Recognition of a shikimate dehydrogenase family protein by a helical minibinder

This site on a shikimate dehydrogenase family protein from Acidaminococcus poses a problem of mixed chemistry. Its helices present mostly aliphatic side chains, interspersed with polar groups and bordered by loops that carry aromatic rings. A binder has to cover the nonpolar surface while leaving the polar groups access to water or a hydrogen-bond partner.

Target sequence: MGFDRMLQAAGISLTGKRVTVLGNGGAAKAVLQVVADRKAETVQILSRHPQQAKESLQHFLAQRPDARVRLYAEAQPGSQVVINTTPVGMFPKVGVSPVPADFTVGAEAAVDIIYNPREPQFLADARKNGAKTCNGLYMLVAQAVVSEEIWQGKALDPALIPAIMKQLEETFHG

Starting binder, 65 residues: HETERERVERYARELLRLAETTDDPDELLREFIANRILEATEPNPELREIYREVREAFEEVLRRH

Co-folded model of the target and the binder:
């Protein structure tokens, strides 16, 4: 998964940070593995079904027994990095967010795996609150670069990811 | 015995046909990204130019979606 590569390219660090992950599906599992590998200070996982989420995420929770799985209504504020892995806000049901607009007040970064729309409501709210934002296009580009590194058997220039993102942004804004 | 240039030209023709015939914007996006990486990592300037032409065709199609 290119999530870790995306974080590096965007200049987002999880090490020693308070992190919230939204959702408990397959994308959440992959994201949480990176969160654990980078040694986040605290981990909060928001789910509509906390008991099902604990079962689904038991491998991660064995690595981080201090992680807290909560209902959205019980979410604790103050995370520095907030990562959406749910389809909430994805086309065609745009204009909705899995969390209240003020949840990302004070956050340094917000990441959404959604790439259509390019700015889901979750990221729009976070940008207005002053957070750095990354959508799922960034992750798609990072994953493609990782795949090419495997095919070529060597590391590619880290600047390639932001360069491709710039061209994609120009294409979609032109 | 297909040369490297002939292989790249064949792939470029196939991708350009895809750009003109597919209605799937996610497929176009994935192929655009893959092609852009090939362009960025190709050391041969003649082959790199072929990838650039494909990129420009995909950019035009993506703007329509």
């Amino acid at each position: 998964m290119g999530f870790d590569r995306m974080l590096q390219a965007a200049g987002i660090s999880l090490t020693g940070k308070r992190v919230t992950v939204l959702g408990n599906g397959g994308a959440a599992k992959a994201v949480l593995q990176v969160v654990a590998d980078r040694k986040a200070e605290t981990v909060q996982i928001l789910s509509r079904h906390p008991q099902q989420a604990k079962e689904s995420l038991q491998h991660f929770l064995a690595q981080r027994p201090d992680a807290r799985v909560r209902l959205y209504a019980e979410a604790q504020p103050g995370s520095q990095v907030v990562i959406n892995t749910t389809p909430v806000g994805m086309f065609p049901k745009v204009g909705v967010s899995p969390v209240p607009a003020d949840f990302t007040v004070g956050a340094e970064a917000a990441v959404d795996i959604i790439y259509n729309p390019r700015e889901p409501q979750f990221l729009a709210d976070a940008r207005k609150n002053g957070a750095k934002t990354c959508n799922g296009l960034y992750m798609l580009v990072a994953q493609a670069v990782v795949s090419e590194e495997i095919w070529q058997g060597k590391a590619l220039d880290p600047a390639l990811i932001p360069a491709i993102m710039k061209q994609l942004e120009e294409t979609f804004h032109g | 015995h297909e040369t490297e240039r002939e292989r790249v030209e064949r792939y470029a023709r196939e991708l350009l046909r895809l750009a003109e015939t597919t209605d799937d914007p996610d497929e176009l996006l994935r192929e655009f990204i893959a092609n852009r990486i090939l362009e960025a990592t190709e050391p041969n300037p003649e082959l790199r130019e072929i990838y650039r032409e494909v990129r420009e065709a995909f950019e035009e199609v993506l703007r329509r979606h």

All structures and binding effects described here are computed, not measured. The starting binder lays its second helix across the site, while its third helix meets target T171. Each candidate is compared with the parent, the best design up to that point.

1. The edit R63A removes most of an arginine on the binder's third helix that rests against target T171. Predicted affinity is about the same, and the parent stays. A63 makes no lasting contact with the target, which suggests that the arginine's contact and charge contribute little.

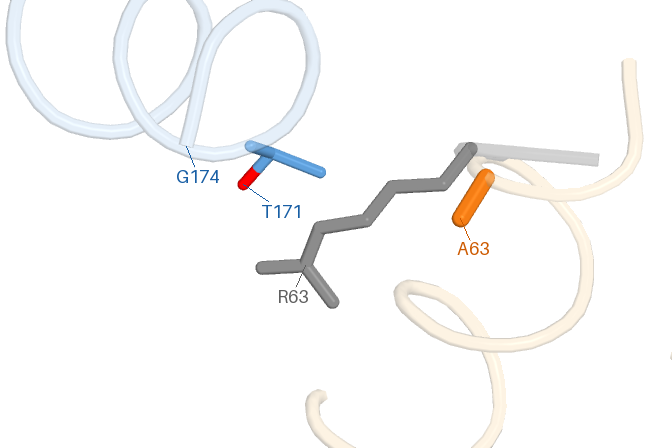
R63A near target T171 and G174, with the old side chain in gray, the new one in orange and target residues in blue. Dashes in these pictures mark polar contacts in a single prediction; the discussion ignores those that don't recur across predictions.

2. R63K exchanges the same arginine, beside target T171, for lysine. The edit is expected neither to help nor to hurt, and is not kept. K63 retains the positive charge but only grazes T171, again implying that close contact here is dispensable.

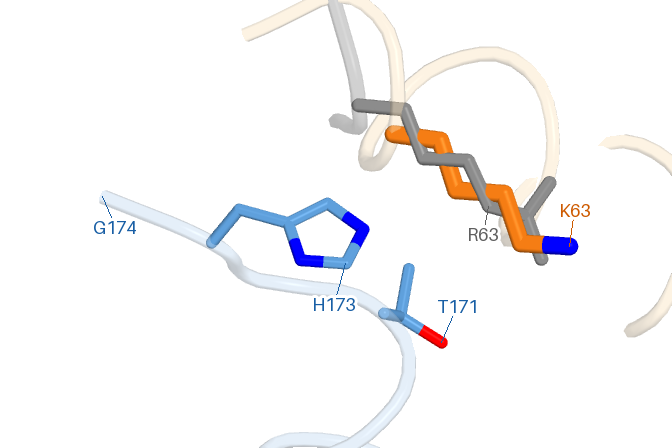
R63K with target T171, H173 and G174.

3. One turn earlier in the helix, E59R reverses the charge of a glutamate that also lies against target T171. Predicted affinity is essentially unchanged, so the parent stands. R59 still meets T171, whose neutral side chain apparently accepts a neighbor of either charge.

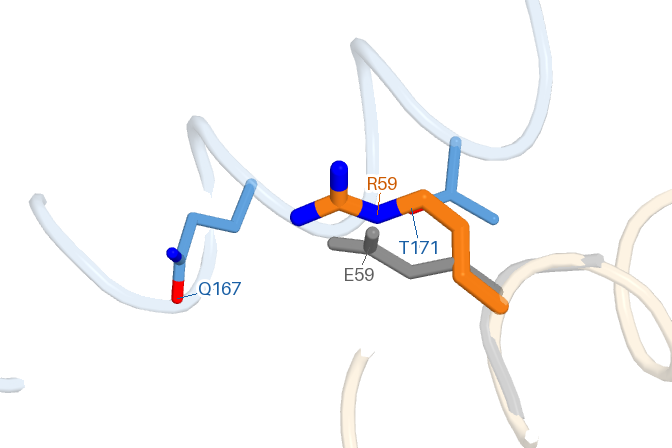
E59R with target Q167 and T171.

4. I33D puts aspartate in the middle of the second helix, where isoleucine nestles against target L140, V141 and L168. Predicted affinity is far lower, and the edit is dropped. No reliable bound arrangement emerges, so new contacts cannot be assigned. The likely cost is the loss of a fitted nonpolar side chain, compounded by stripping water from a carboxylate among hydrocarbons.

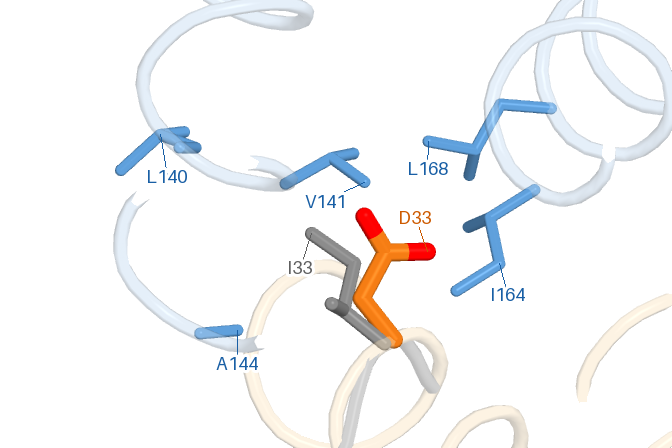
I33D laid onto the parent's pose, with target L140, V141, A144, I164 and L168.

5. P25L replaces a proline near the start of the second helix that has no persistent contact with the target. This is expected to help greatly, and the candidate becomes the parent. L25 reaches the target loop residues N116 and F172, and binder H65 now meets F172 as well. The gain probably comes from extending the interface over this aromatic ring, though removing proline's backbone constraint may also contribute.

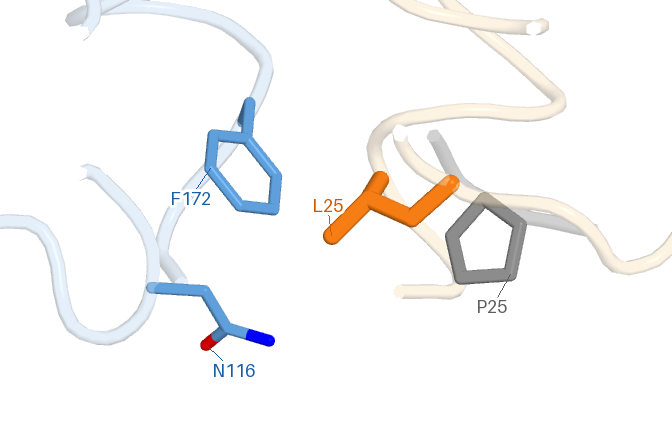
P25L with target N116 and F172.

6. I33Y substitutes tyrosine for the isoleucine seated on target L140, V141 and L168. The candidate has far lower predicted affinity and is set aside. It cannot be placed on the target with confidence. Since a small charged residue and a large aromatic one both fare badly, this patch seems to require a match in size as well as nonpolar character.

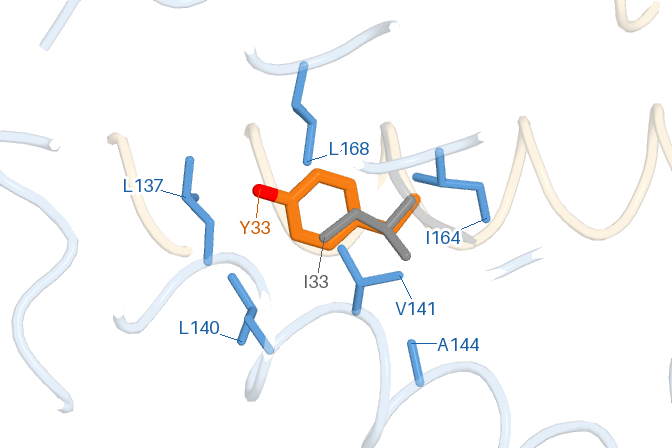
I33Y laid onto the parent's pose, with target L137, L140, V141, A144, I164 and L168.

7. L29P introduces proline into the second helix, at a leucine touching target Y115, L137, L140 and F172. The edit is expected to hurt severely, so leucine stays. P29 keeps Y115 and F172 but gives up L137 and L140. Binder L25 also loses target N116 and F172, and binder I37 loses target L160; new contacts by binder F32 and L62 do not compensate. Proline lacks a backbone amide hydrogen and probably distorts the helix that positions its neighbors.

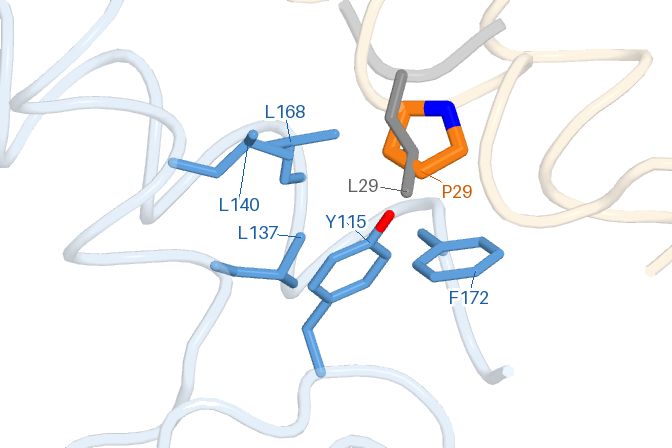
L29P with target Y115, L137, L140, L168 and F172.

8. L25F places an aromatic ring where leucine meets target N116 and F172. Predicted affinity is lower, and the parent is retained. F25 touches F172 but not N116, while binder L29 and H65 lose F172 and binder L62 loses target T171. The rigid ring seems to reach F172 at the expense of the surrounding fit.

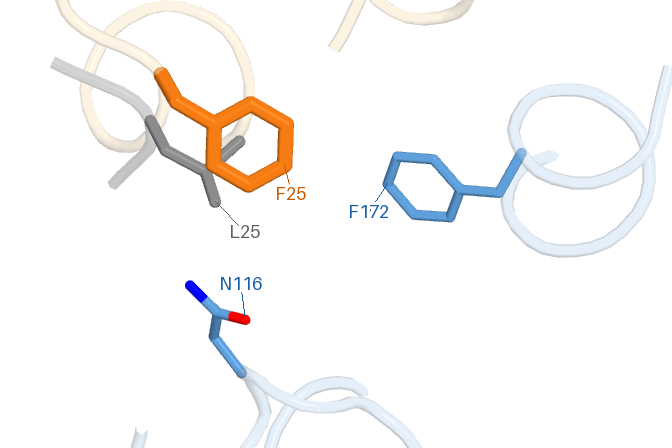
L25F with target N116 and F172.

9. R63L puts a nonpolar side chain in place of the arginine next to target T171. It is expected to hurt and is not carried forward. L63 finds no stable partner, and the binder sits differently on the target. Alanine gave up the same contact without penalty in the earlier parent, so that loss alone does not explain the result.

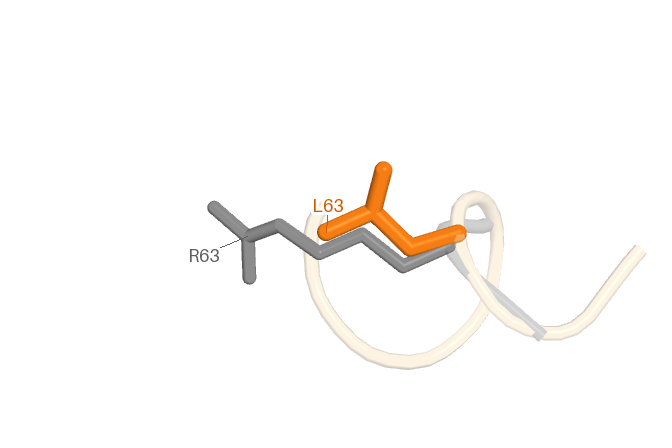
R63L with the parent laid onto the new pose and no target residue close enough to draw.

10. L29I moves the branch point of the side chain that contacts target Y115, L137, L140 and F172. Predicted affinity holds about level, and the parent keeps leucine. I29 loses L140 but preserves the rest. Taken with the proline result, this suggests that the position tolerates some variation in aliphatic shape, provided the residue suits a helix.

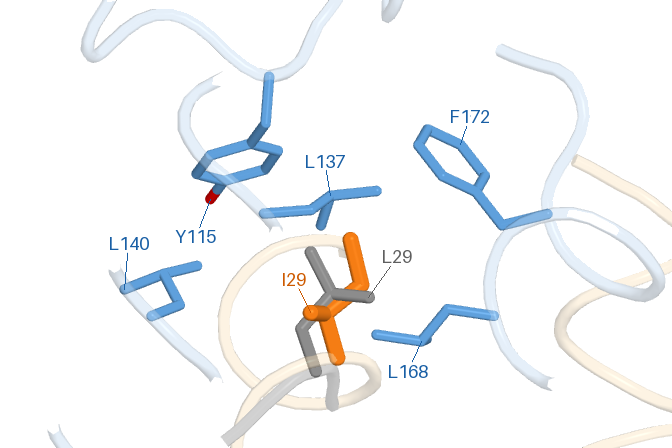
L29I with target Y115, L137, L140, L168 and F172.

11. L28A trims a second-helix leucine that makes no sustained contact with the target. Predicted affinity is higher, and the edit joins P25L in the parent. A28 does not engage the target either. Elsewhere, binder F32 takes over from binder R36 in resting against target Q167, while binder L62 and H65 lose target T171 and F172, respectively. The helices may settle differently around the smaller residue, but the contacts offer no clear explanation.

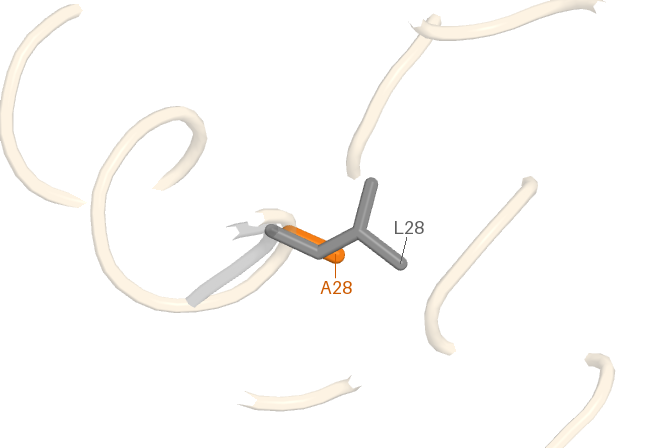
L28A, with no target residue near enough to be shown.

12. E59L replaces a glutamate that, in this parent, both touches target T171 and forms a hydrogen bond with it. The change is expected to hurt, and glutamate stays. L59 still lies against T171, but its side chain cannot form a hydrogen bond, which is the likely cost.

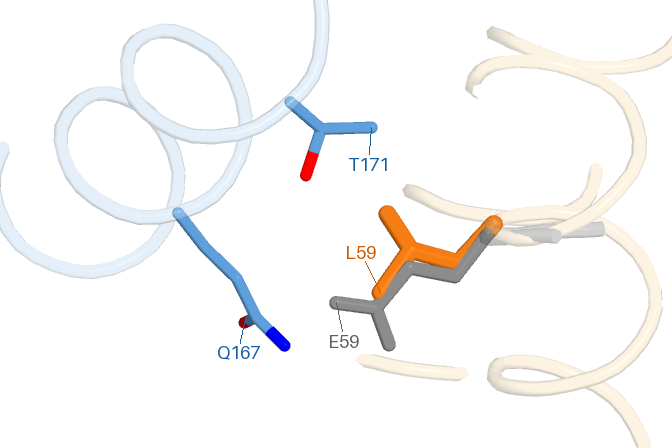
E59L with target Q167 and T171.

13. E59F exchanges that same glutamate, hydrogen-bonded to target T171, for phenylalanine. Predicted affinity is lower, leaving the parent in place. F59 spans target Q167 and T171 without the hydrogen bond; binder L29 gains target L168, and binder L25 loses target F172. Broader nonpolar contact apparently does not repay these losses.

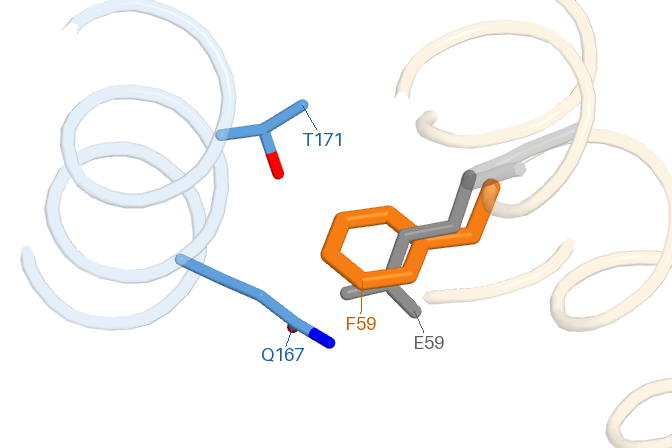
E59F with target Q167 and T171.

14. D26E adds a methylene group to a second-helix aspartate that forms a hydrogen bond with target Y115. The edit is expected to help and is carried forward. E26 lies against Y115 without that bond, and binder H65 regains target F172. The longer chain may cover the tyrosine better, while a hydrogen bond in competition with water may have been worth little.

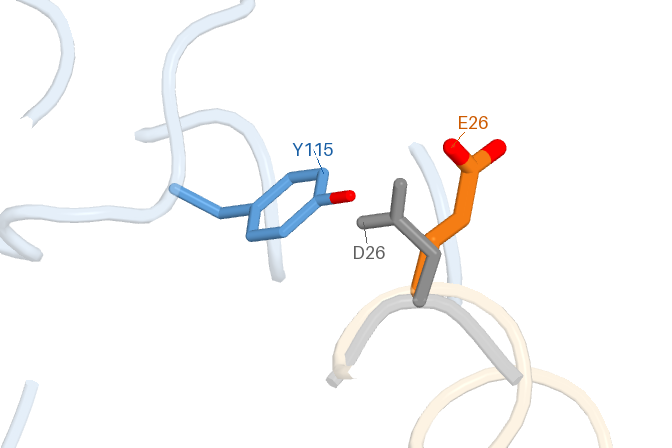
D26E with target Y115.

15. E26K reverses the charge of the glutamate now resting on target Y115. There is no appreciable change in predicted affinity, and the parent keeps glutamate. K26 leans on Y115 too. Both residues offer more methylene groups than aspartate, so reach appears to matter more than the sign of the charge.

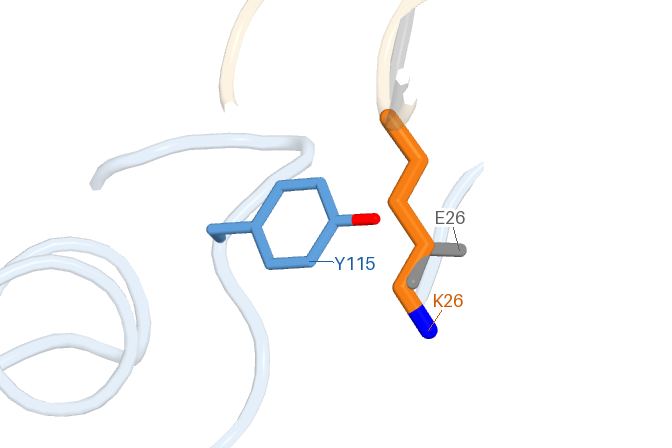
E26K with target Y115.

16. L25V shortens the leucine that now contacts target Y115, N116 and F172. Predicted affinity is far lower, and the candidate is discarded. V25 has no settled contact with the target, and the binder adopts a different pose. Valine, like the original proline, is probably too short to reach these loops.

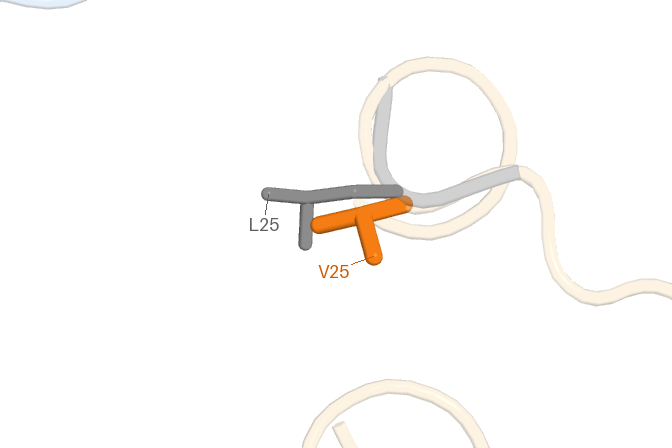
L25V with the parent laid onto the new pose and no target residue close enough to draw.

17. E59Q converts the glutamate hydrogen-bonded to target T171 into its neutral amide. Predicted affinity is about equal to that of the parent, which stays. Q59 preserves both the contact and the hydrogen bond, suggesting that polar character matters here more than charge. That reading also fits the tolerance of arginine, although that edit was made in a parent lacking the bond.

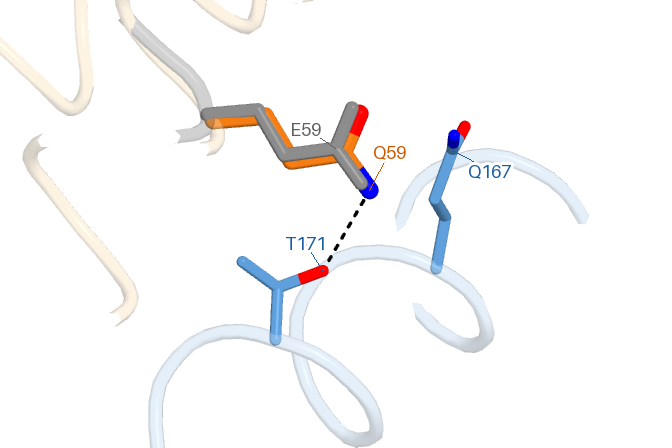
E59Q with target Q167 and T171.

The best design overall is P25L/D26E/L28A, with far higher predicted affinity than the starting binder and a confidently modelled interface.

Final sequence: HETERERVERYARELLRLAETTDDLEEALREFIANRILEATEPNPELREIYREVREAFEEVLRRH

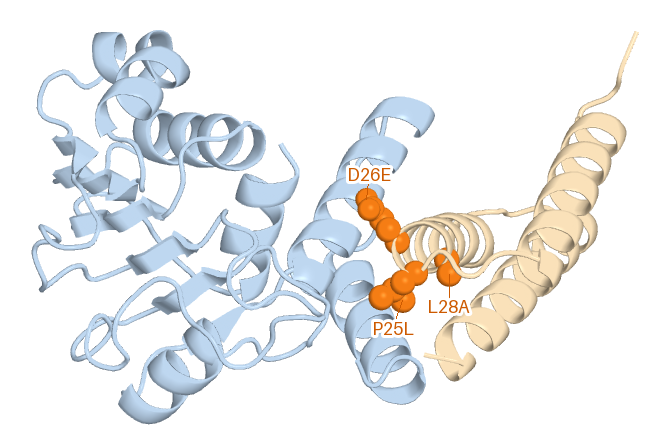
The final complex, with the target in pale blue, the binder in pale orange and side chains that differ from the start as orange spheres.

For this target, the predictions favor an aliphatic ridge along an intact second helix. Binder position 25 does best with leucine, which reaches target Y115, N116 and F172. Position 29 accepts leucine or isoleucine against target Y115 and L137, and position 33 favors isoleucine against target L140, V141 and L168. Binder F32, R36, I37 and T41 extend the modelled interface, with hydrogen bonds from R36 to target Q167 and from T41 to target Q152, but their preferences are untested.

Around this ridge, the predictions favor a long side chain of either charge at binder position 26 and a polar partner for target T171, such as glutamate or glutamine, at 59. Alanine is preferred to leucine at 28, apparently through an indirect effect. The choices expected to hurt most are proline or valine at 25, proline at 29, and aspartate or tyrosine at 33. Predicted affinity is also lower with phenylalanine at 25, leucine or phenylalanine at 59, and leucine at 63, so added nonpolar bulk appears useful only where its shape fits the target.